# Editing a nanobody against a tail assembly chaperone

The target, a tail assembly chaperone from Eubacteriales: MMELTIKGQVYQFNFGMGFLREINKQTNMPVDGLPGVKKDVGFRYALMNLVNGDPDALVNILDVANKGQDPRVTRNILDDYIDDEDTDIDELTDTVMGFLENANATKKATNEIVETLEKEKQKMEAEEARKRELMA

The starting binder, a 119-residue nanobody: QVQLVESGGGLVQAGGSLRLSCGASGTLSGNNKRGWYRQASGKQRELVASIGRLDKTKYADSVKGRFTISRDNAKNTVYLQMNSLKPEDTAVYYCKAVQYGPSGRNEYWGQGTQVTVSS

The two are predicted to dock like this:
């Protein structure tokens, strides 16, 4: 279980099935070919935003992961923590991603998204290398 | 549980090159953040280079342009290519891995490998 100390208070964050159910309720999308049917995509959406460096995704994920834990962190406390100049956002993001990549409930979806992003990065680097060769 | 073993250190003349390797034994998940640190005699251990998710790298200012971190996930190995070595690079070099699991965050350190750059 992940822990953060914020202004001397230790908060715990659980990336289990409770987290997965709650985060998935936040966003849904129509299913192509099945009118009136929607699928919950909230975790995948939140994860994509997190990897793209969206600090609001970080706050949202932490807020949901603390749900059901004692003490409960408020969104205002998380917002202040993210706004603090001493908070290393990159390190915090790496930590959250590390737990998501290894938690039983989230690791499959997390690793699939990371793999997809790695493939897209490789495609962009190959296209840039080809453009450089054409301009030389 | 996880053991990190550095190799490739040694004595080299200024301007030379060395390649450090850090192999991991045990259960170490892929996308874990890996890094190289160094400690010169009488000084604090400092970050040299790290590599994380999506091969995102960071370098100490003193080594930028001279050192390159890379990894081979199939071999569970991290490398530090050190070029244009200076006497100031003389230190014990340690590799570090960070592992995240349901029970928490763990840090693992290698035993260190000596790098000595003669003037």
């Amino acid at each position: 279980m992940m822990e953060l100390t914020i202004k001397g208070q230790v908060y715990q964050f659980n990336f289990g099935m409770g987290f997965l159910r709650e985060i998935n309720k936040q966003t849904n999308m129509p299913v192509d070919g099945l009118p009136g049917v929607k699928k919950d995509v909230g975790f995948r959406y939140a994860l994509m935003n997190l990897v793209n460096g969206d600090p609001d995704a970080l706050v949202n994920i932490l807020d949901v992961a603390n749900k059901g834990q004692d003490p409960r962190v408020t969104r205002n406390i998380l917002d202040d923590y993210i706004d603090d100049e001493d908070t290393d956002i990159d390190e915090l993001t790496d930590t959250v991603m590390g737990f998501l990549e290894n938690a039983n409930a989230t690791k499959k979806a997390t690793n699939e998204i990371v793999e997809t992003l790695e493939k897209e990065k490789q495609k962009m680097e190959a296209e840039e290398a080809r453009k450089r060769e054409l301009m030389a | 549980q996880v053991q990190l073993v550095e190799s490739g250190g040694g004595l080299v003349q200024a301007g030379g090159s060395l390649r450090l390797s850090c192999g991991a034994s045990g259960t170490l998940s892929g996308n874990n953040k890996r890094g190289w640190y160094r400690q010169a005699s009488g000084k604090q251990r400092e970050l040299v280079a790290s590599i994380g998710r999506l091969d995102k790298t960071k370098y100490a200012d003193s080594v930028k342009g001279r050192f390159t971190i890379s990894r081979d996930n199939a071999k569970n190995t991290v490398y530090l290519q050190m070029n244009s070595l200076k006497p100031e690079d003389t230190a014990v070099y340690y590799c570090k891995a960070v592992q995240y699991g349901p029970s928490g965050r763990n840090e693992y350190w290698g035993q260190g490998t000596q790098v000595t750059v003669s003037s």

The site is mostly helical, with acidic residues surrounding nonpolar surface. In the starting binder, K33 of CDR1 forms a salt bridge with target D94. In CDR2, R53 pairs with target D94 and E101, and L54 rests against target L117 and E118. In CDR3, Y100 lies across target T95, G98 and F99, P102 makes a backbone hydrogen bond with target M1, and R105 pairs with target E91.

All structures and binding effects here are inferred by computation, not observed. Numbering runs sequentially along each chain rather than by an antibody scheme, and residues belong to the binder unless marked as the target's. Each trial edits the reference, the best design so far.

## Trial 1

Q: Is R53G+Y100W tolerated without loss of affinity?

A: No, predicted affinity is lost, and the starting design remains the reference. Glycine removes the side chain that pairs with target D94 and E101, while tryptophan brings a larger ring to the spot over target G98. Either could hurt, but the variant has no reliable pose to show how.

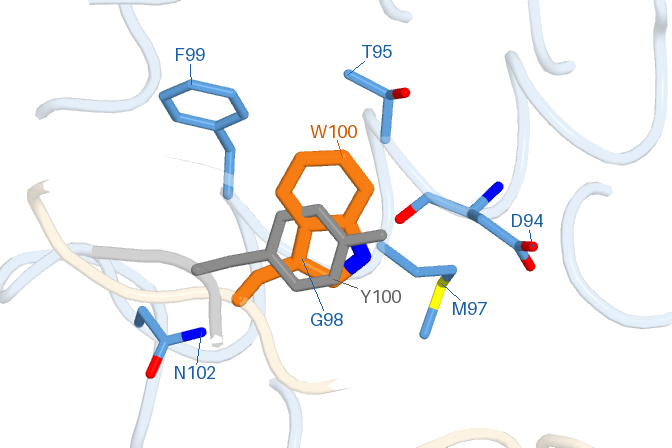
Y100W near target T95, G98 and F99, with the old side chain gray, the new one orange and target residues blue. Only one of the repeated predictions is pictured each time, with dashes for its possible hydrogen bonds; the text goes by what most predictions agree on, which may be fewer bonds.

## Trial 2

Q: Hypothetically, would N31I+K33R make this nanobody worse at binding or better?

A: Worse, by prediction, so neither edit stays. In CDR1, isoleucine replaces a polar amide that grazes target E101 and N111. Arginine keeps the charge that pairs with target D94 but changes its shape and reach. No dependable pose emerges, leaving the cause open.

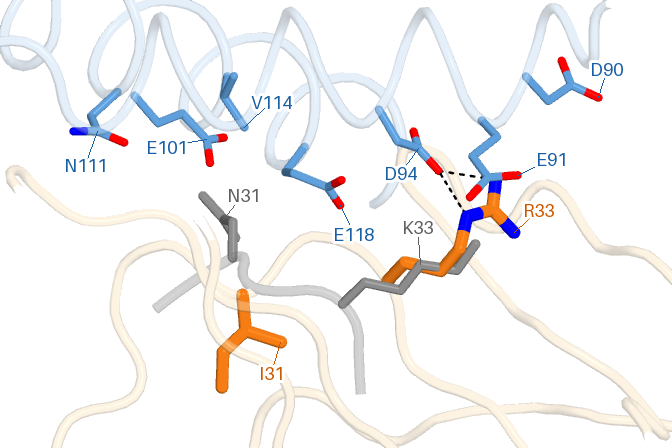
N31I+K33R with target D94, E101 and N111.

## Trial 3

Q: Does R53I+S103D leave binding unchanged?

A: Yes, predicted binding is about the same, and the reference stands. I53 gives up both salt bridges but still lies against target M97 and E101. D103, like the serine, only brushes target M1. Packing may matter more than charge at position 53, although the two edits could offset each other.

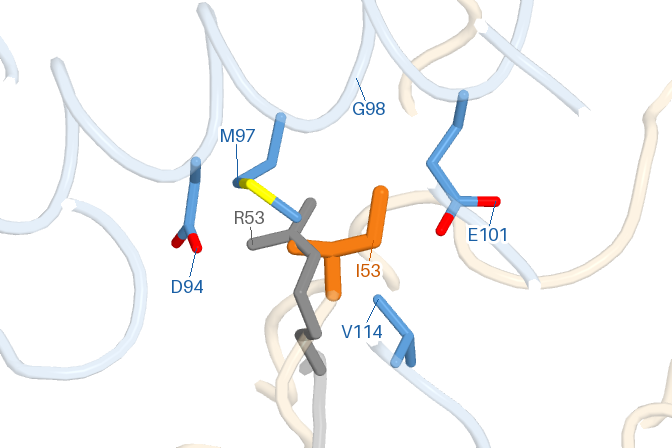
R53I beside target D94, M97 and E101.

## Trial 4

Q: Does the D55H+G101T variant bind less well than the reference?

A: No, it is predicted to bind better and becomes the reference. In CDR2, D55 hardly reaches target K121, whereas H55 hydrogen-bonds to target E118. Trading a negative charge for a hydrogen-bond donor plausibly suits this acidic surface. T101 makes little contact, but neighbouring Y100 gains a hydrogen bond to target D94 as K33 loses its salt bridge there. Either edit may contribute.

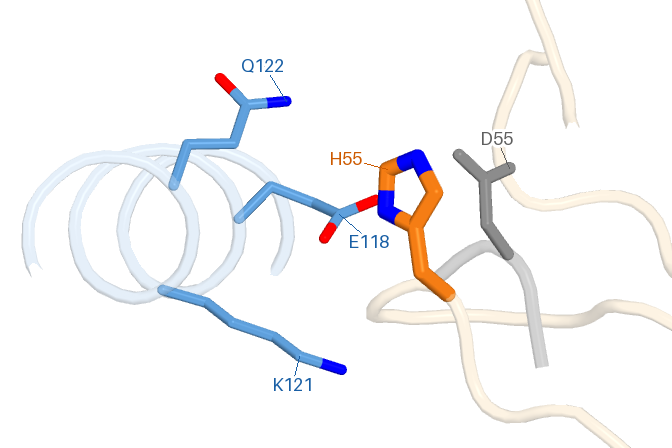
D55H beside target E118 and K121.

## Trial 5

Q: Is Y100N+T101G tolerated without loss of affinity?

A: No, modelled affinity drops, and the reference holds. N100 keeps the hydrogen bonds to target D94 and N102 but no longer covers target G98 and F99, suggesting that polar contacts cannot replace the ring. Restoring G101 may also cost something. Elsewhere, N73 replaces H55 as the partner of target E118.

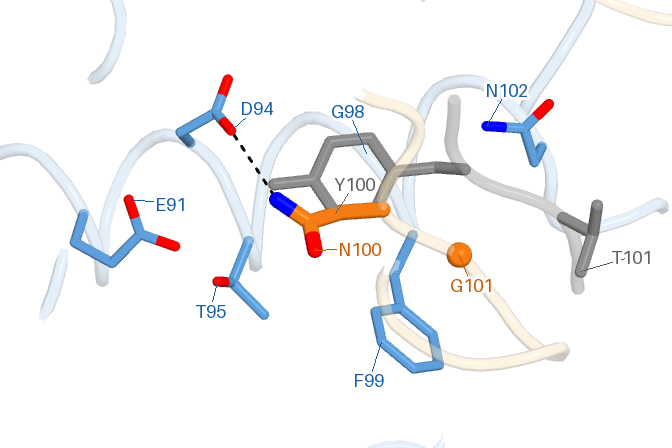
Y100N+T101G with target D94, G98, F99 and N102.

## Trial 6

Q: Would L54F+H55D+T101G make binding worse or better?

A: Far worse, as computed, and the edits are dropped. Two of them undo trial 4, so this is simply the starting design with L54F, yet it has no trustworthy pose. The rigid phenyl ring probably fits poorly where leucine nestles against target L117 and E118.

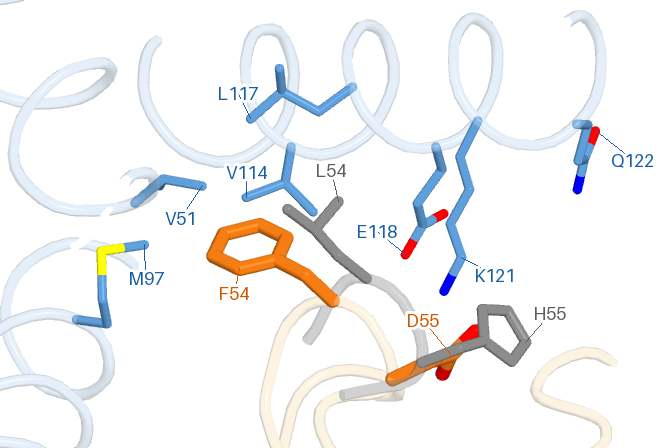
L54F+H55D near target L117, E118 and K121.

## Trial 7

Q: Does Y100F+T101I leave binding unchanged?

A: No, predicted binding goes down, and the reference stays. Without the hydroxyl, F100 cannot hydrogen-bond to target D94, and it also loses its packing against target F99. I101 remains peripheral. R53 leaves target D94 and M97 and bonds to target N111, while N31 loses its bond to target E101. The hydroxyl may help position the whole interface, though its effect is not isolated.

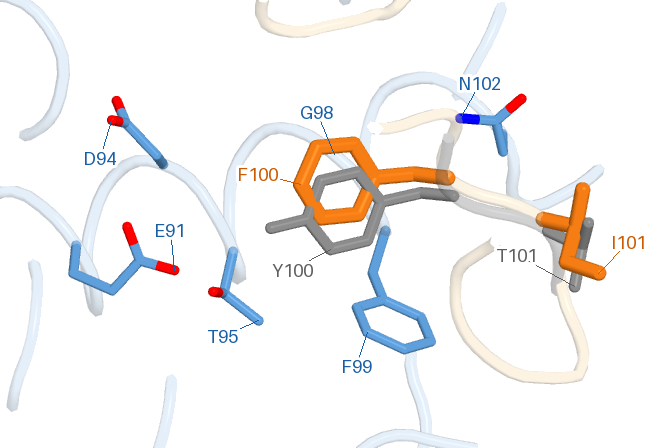
Y100F+T101I with target D94, F99 and N102.

## Trial 8

Q: Does the N31P+Y100F variant bind less well than the reference?

A: Yes, far less well by prediction, and it is set aside. In the reference, N31 hydrogen-bonds to target E101 and N111. Proline offers no donor and constrains CDR1, while phenylalanine again lacks the hydroxyl for target D94. These losses may add up, but the variant cannot be placed reliably.

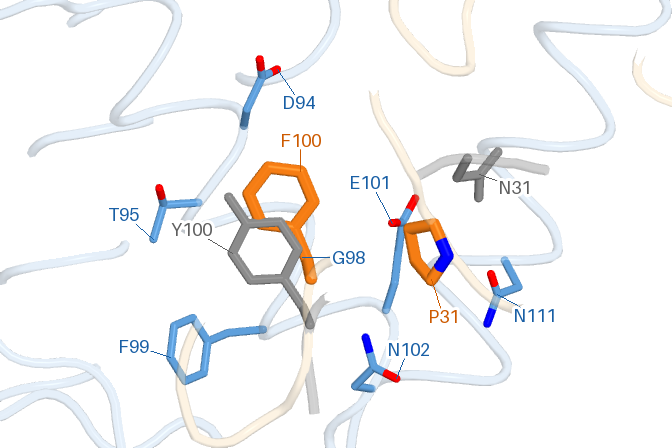
N31P+Y100F near target D94, E101 and N111.

## Trial 9

Q: Is N31R+G104S+E107D tolerated without loss of affinity?

A: Yes, and predicted affinity even improves, making this the reference. R31 lets go of target E101, keeps the bond to target N111, lies along target V114 and forms a salt bridge with target E118, which H55 releases. In CDR3, S104 only skims target F99, and D107 has no lasting contact. Arginine makes the most visible change, but that does not establish it as the cause.

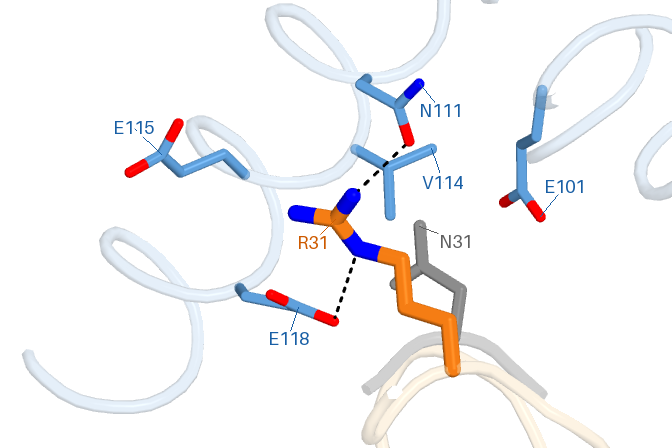
N31R among target E101, N111, V114 and E118.

## Trial 10

Q: Hypothetically, would Y100V+S103V weaken binding or strengthen it?

A: It is predicted to weaken it greatly, so neither edit is kept. The short, nonpolar V100 still meets target G98 and F99 but loses target D94 and T95. V103 loses the backbone hydrogen bond that S103 now makes with target M1. CDR3 thus appears to loosen in two places.

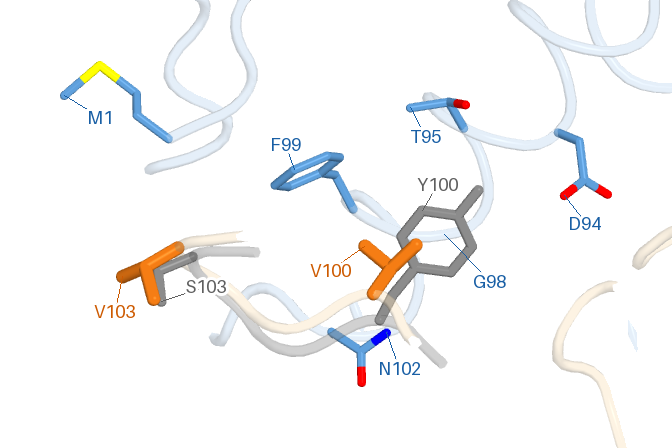
Y100V+S103V with target M1, D94, T95 and F99.

## Trial 11

Q: Does S103A+R105K leave binding unchanged?

A: Yes, computed binding is essentially unchanged, and the reference stands. A103 preserves the bond to target M1, which runs between backbones and needs no serine hydroxyl. K105 retains arginine's salt bridge with target E91 and hydrogen bond to target T95, and adds packing against target F99. Either long, positive side chain seems to serve.

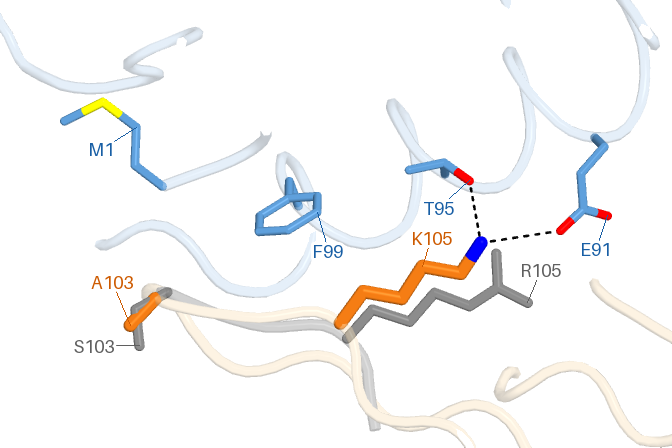
S103A+R105K beside target M1, E91, T95 and F99.

## Trial 12

Q: Does the L54Y+H55V variant bind less well than the reference?

A: Yes, it is expected to bind far less well, and it is discarded. Y54 abandons leucine's place at target L117, E118 and K121 for target M97, E101 and V114, while V55 lands on target D90. R53 switches from target D94 to target E118, and R31 loses target N111 and V114. The binder has shifted, perhaps because an aromatic ring again fits poorly at position 54.

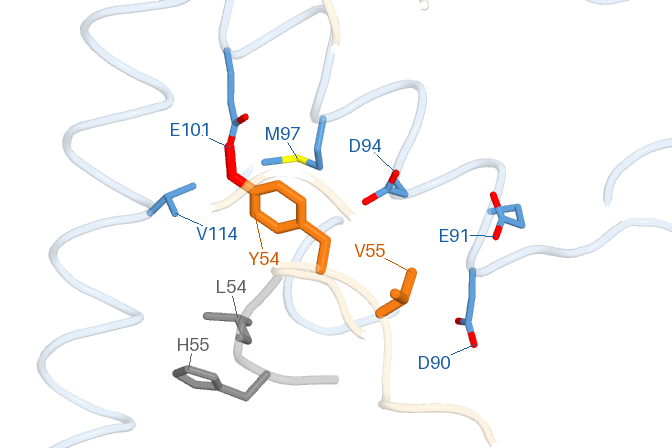
L54Y+H55V near target D90, M97, E101 and V114, with the reference laid onto the variant's pose.

## Trial 13

Q: Is R31D+Y100L+P102K tolerated without loss of affinity?

A: No, predicted affinity falls sharply, and the reference is retained. Aspartate reverses the charge facing target E118, leucine cannot hydrogen-bond to target D94 through its side chain, and lysine replaces a rigid proline resting on target N102. With no credible pose, the blame cannot be divided.

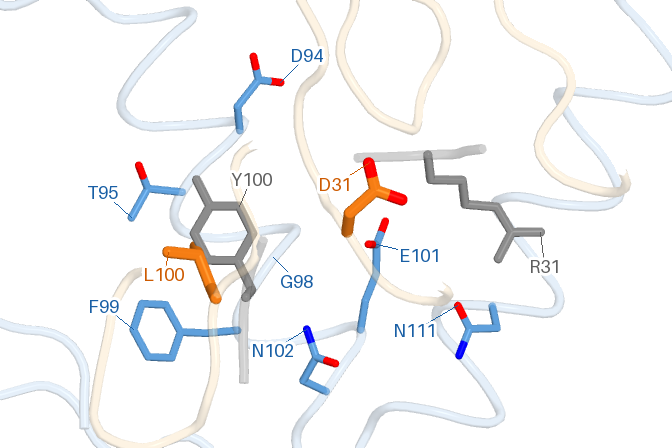
R31D+Y100L near target D94, F99, E101 and N111.

## Trial 14

Q: Would R31E+P102L+S103E make this a worse binder or a better one?

A: A much worse one, by prediction, and nothing carries forward. Two new glutamates approach an acidic site, one replacing the partner of target E118. Losing P102 may also relax the loop that bonds to target M1. Both explanations are tentative, since the pose is unresolved.

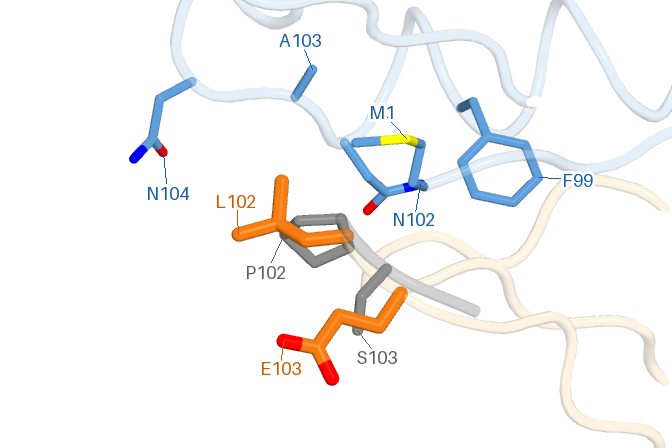
P102L+S103E near target M1, F99 and N102.

## Trial 15

Q: Does R53D+Y100F leave binding unchanged?

A: No, modelled binding goes down steeply, and the reference remains. The pose is uncertain, but D53 would put a carboxylate where arginine pairs with target D94 and E101. Repulsion and lost packing could explain why this differs from the isoleucine of trial 3. The missing Y100 hydroxyl may add to the cost.

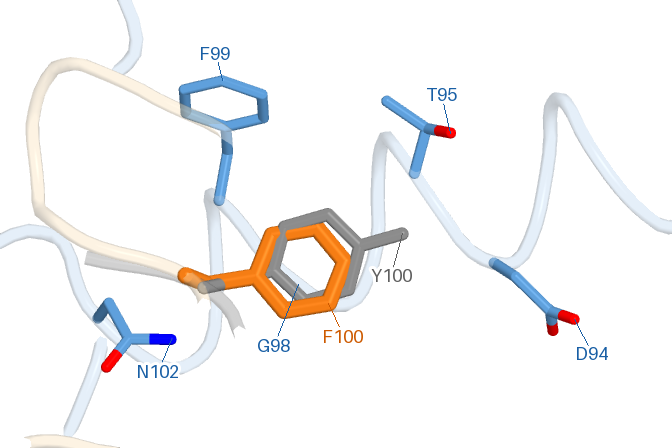
Y100F beside target D94, T95, G98 and F99.

## Trial 16

Q: Does the Y100R+S104T variant bind less well than the reference?

A: Yes, much less well as computed, so it is not kept. Arginine could in principle pair with target D94, but it is probably a poor substitute for a ring over target G98 and F99. Threonine adds a branch near target F99. No convincing pose is available to check either idea.

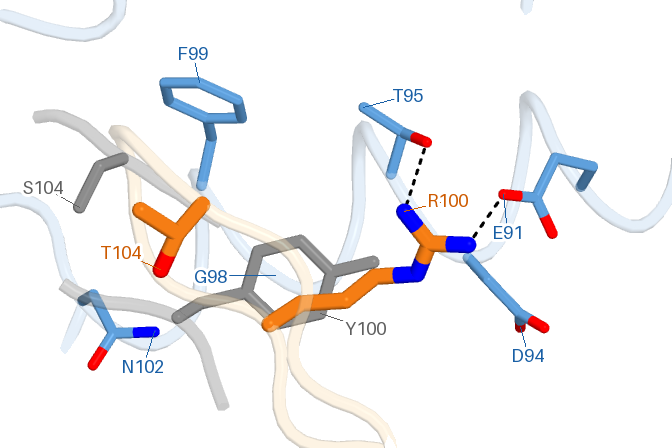
Y100R+S104T with target D94, G98 and F99.

## Trial 17

Q: Is R31N+S103D tolerated without loss of affinity?

A: Yes, predicted affinity even rises, and this becomes the reference. N31 gives up arginine's contacts to hydrogen-bond and pack with target E101, and H55 regains target E118. D103 keeps the backbone bond to target M1, while K58 loses a salt bridge with target D88. Neither edit is isolated, but R31 is evidently dispensable. The design differs from that of trial 4 only by S103D+G104S+E107D, suggesting that these help as a group, for reasons the contacts leave unclear.

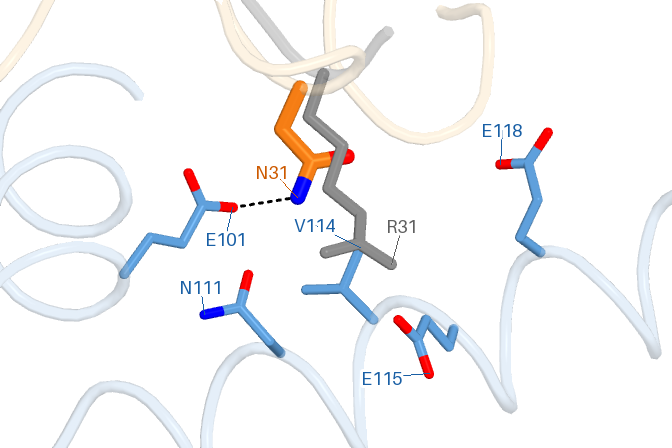
R31N among target E101, N111, V114 and E118.

## Trial 18

Q: Hypothetically, would Y100L+S104M make binding worse or better?

A: Far worse, according to the prediction, and the reference is unchanged. Leucine is nonpolar but has neither tyrosine's flat face nor its hydroxyl for target D94. Methionine adds bulk where serine scarcely meets target F99. Without a reliable pose, either could be responsible.

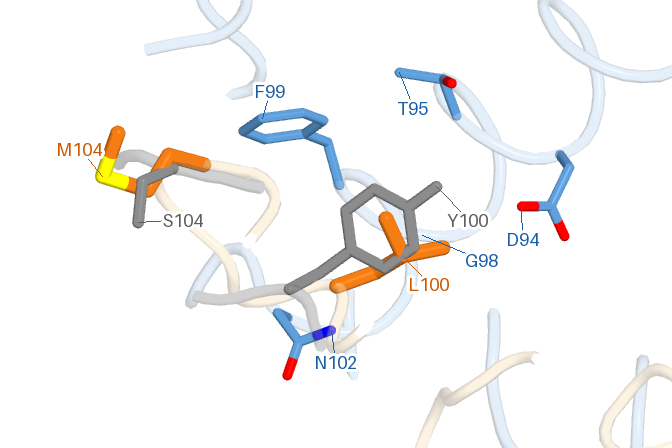
Y100L+S104M near target D94, G98 and F99, with the variant laid onto the reference's pose.

## The resulting design

The best design overall comes from trial 17: QVQLVESGGGLVQAGGSLRLSCGASGTLSGNNKRGWYRQASGKQRELVASIGRLHKTKYADSVKGRFTISRDNAKNTVYLQMNSLKPEDTAVYYCKAVQYTPDSRNDYWGQGTQVTVSS

It carries D55H+G101T+S103D+G104S+E107D and is predicted to bind far better than the start, with moderate confidence in the modelled interface.

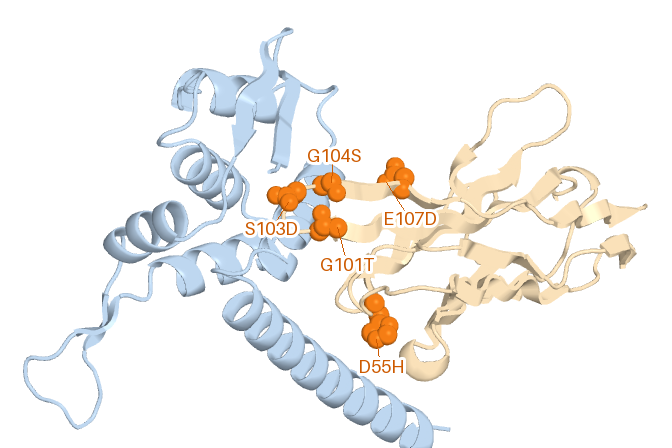
The whole final complex, with the target pale blue, the binder pale orange and side chains that differ from the start as orange spheres.

## What this target wants

The predictions favor tyrosine at binder position 100, with its ring over target T95, G98 and F99 and its hydroxyl bonded to target D94. Every variant replacing it fares worse, although each carries another edit. They also favor leucine at 54 against target L117 and E118, and a side chain at 53 that can pack against target M97, either arginine or, apparently, isoleucine.

Around these, the favored residues complement the target's acids: donors such as N31 for target E101 and H55 for target E118, and positive side chains at 33 and 105 for target E91. Position 103 holds target M1 through its backbone, which serine, alanine and aspartate all allow, and proline remains beside it at 102.

The predictions argue against aromatic rings at 54 and, on the evidence of combined edits, against acids at 31 or 53 and isoleucine or proline at 31. Added negative charge appears acceptable at 103, but is best kept away from positions that face the target's carboxylates.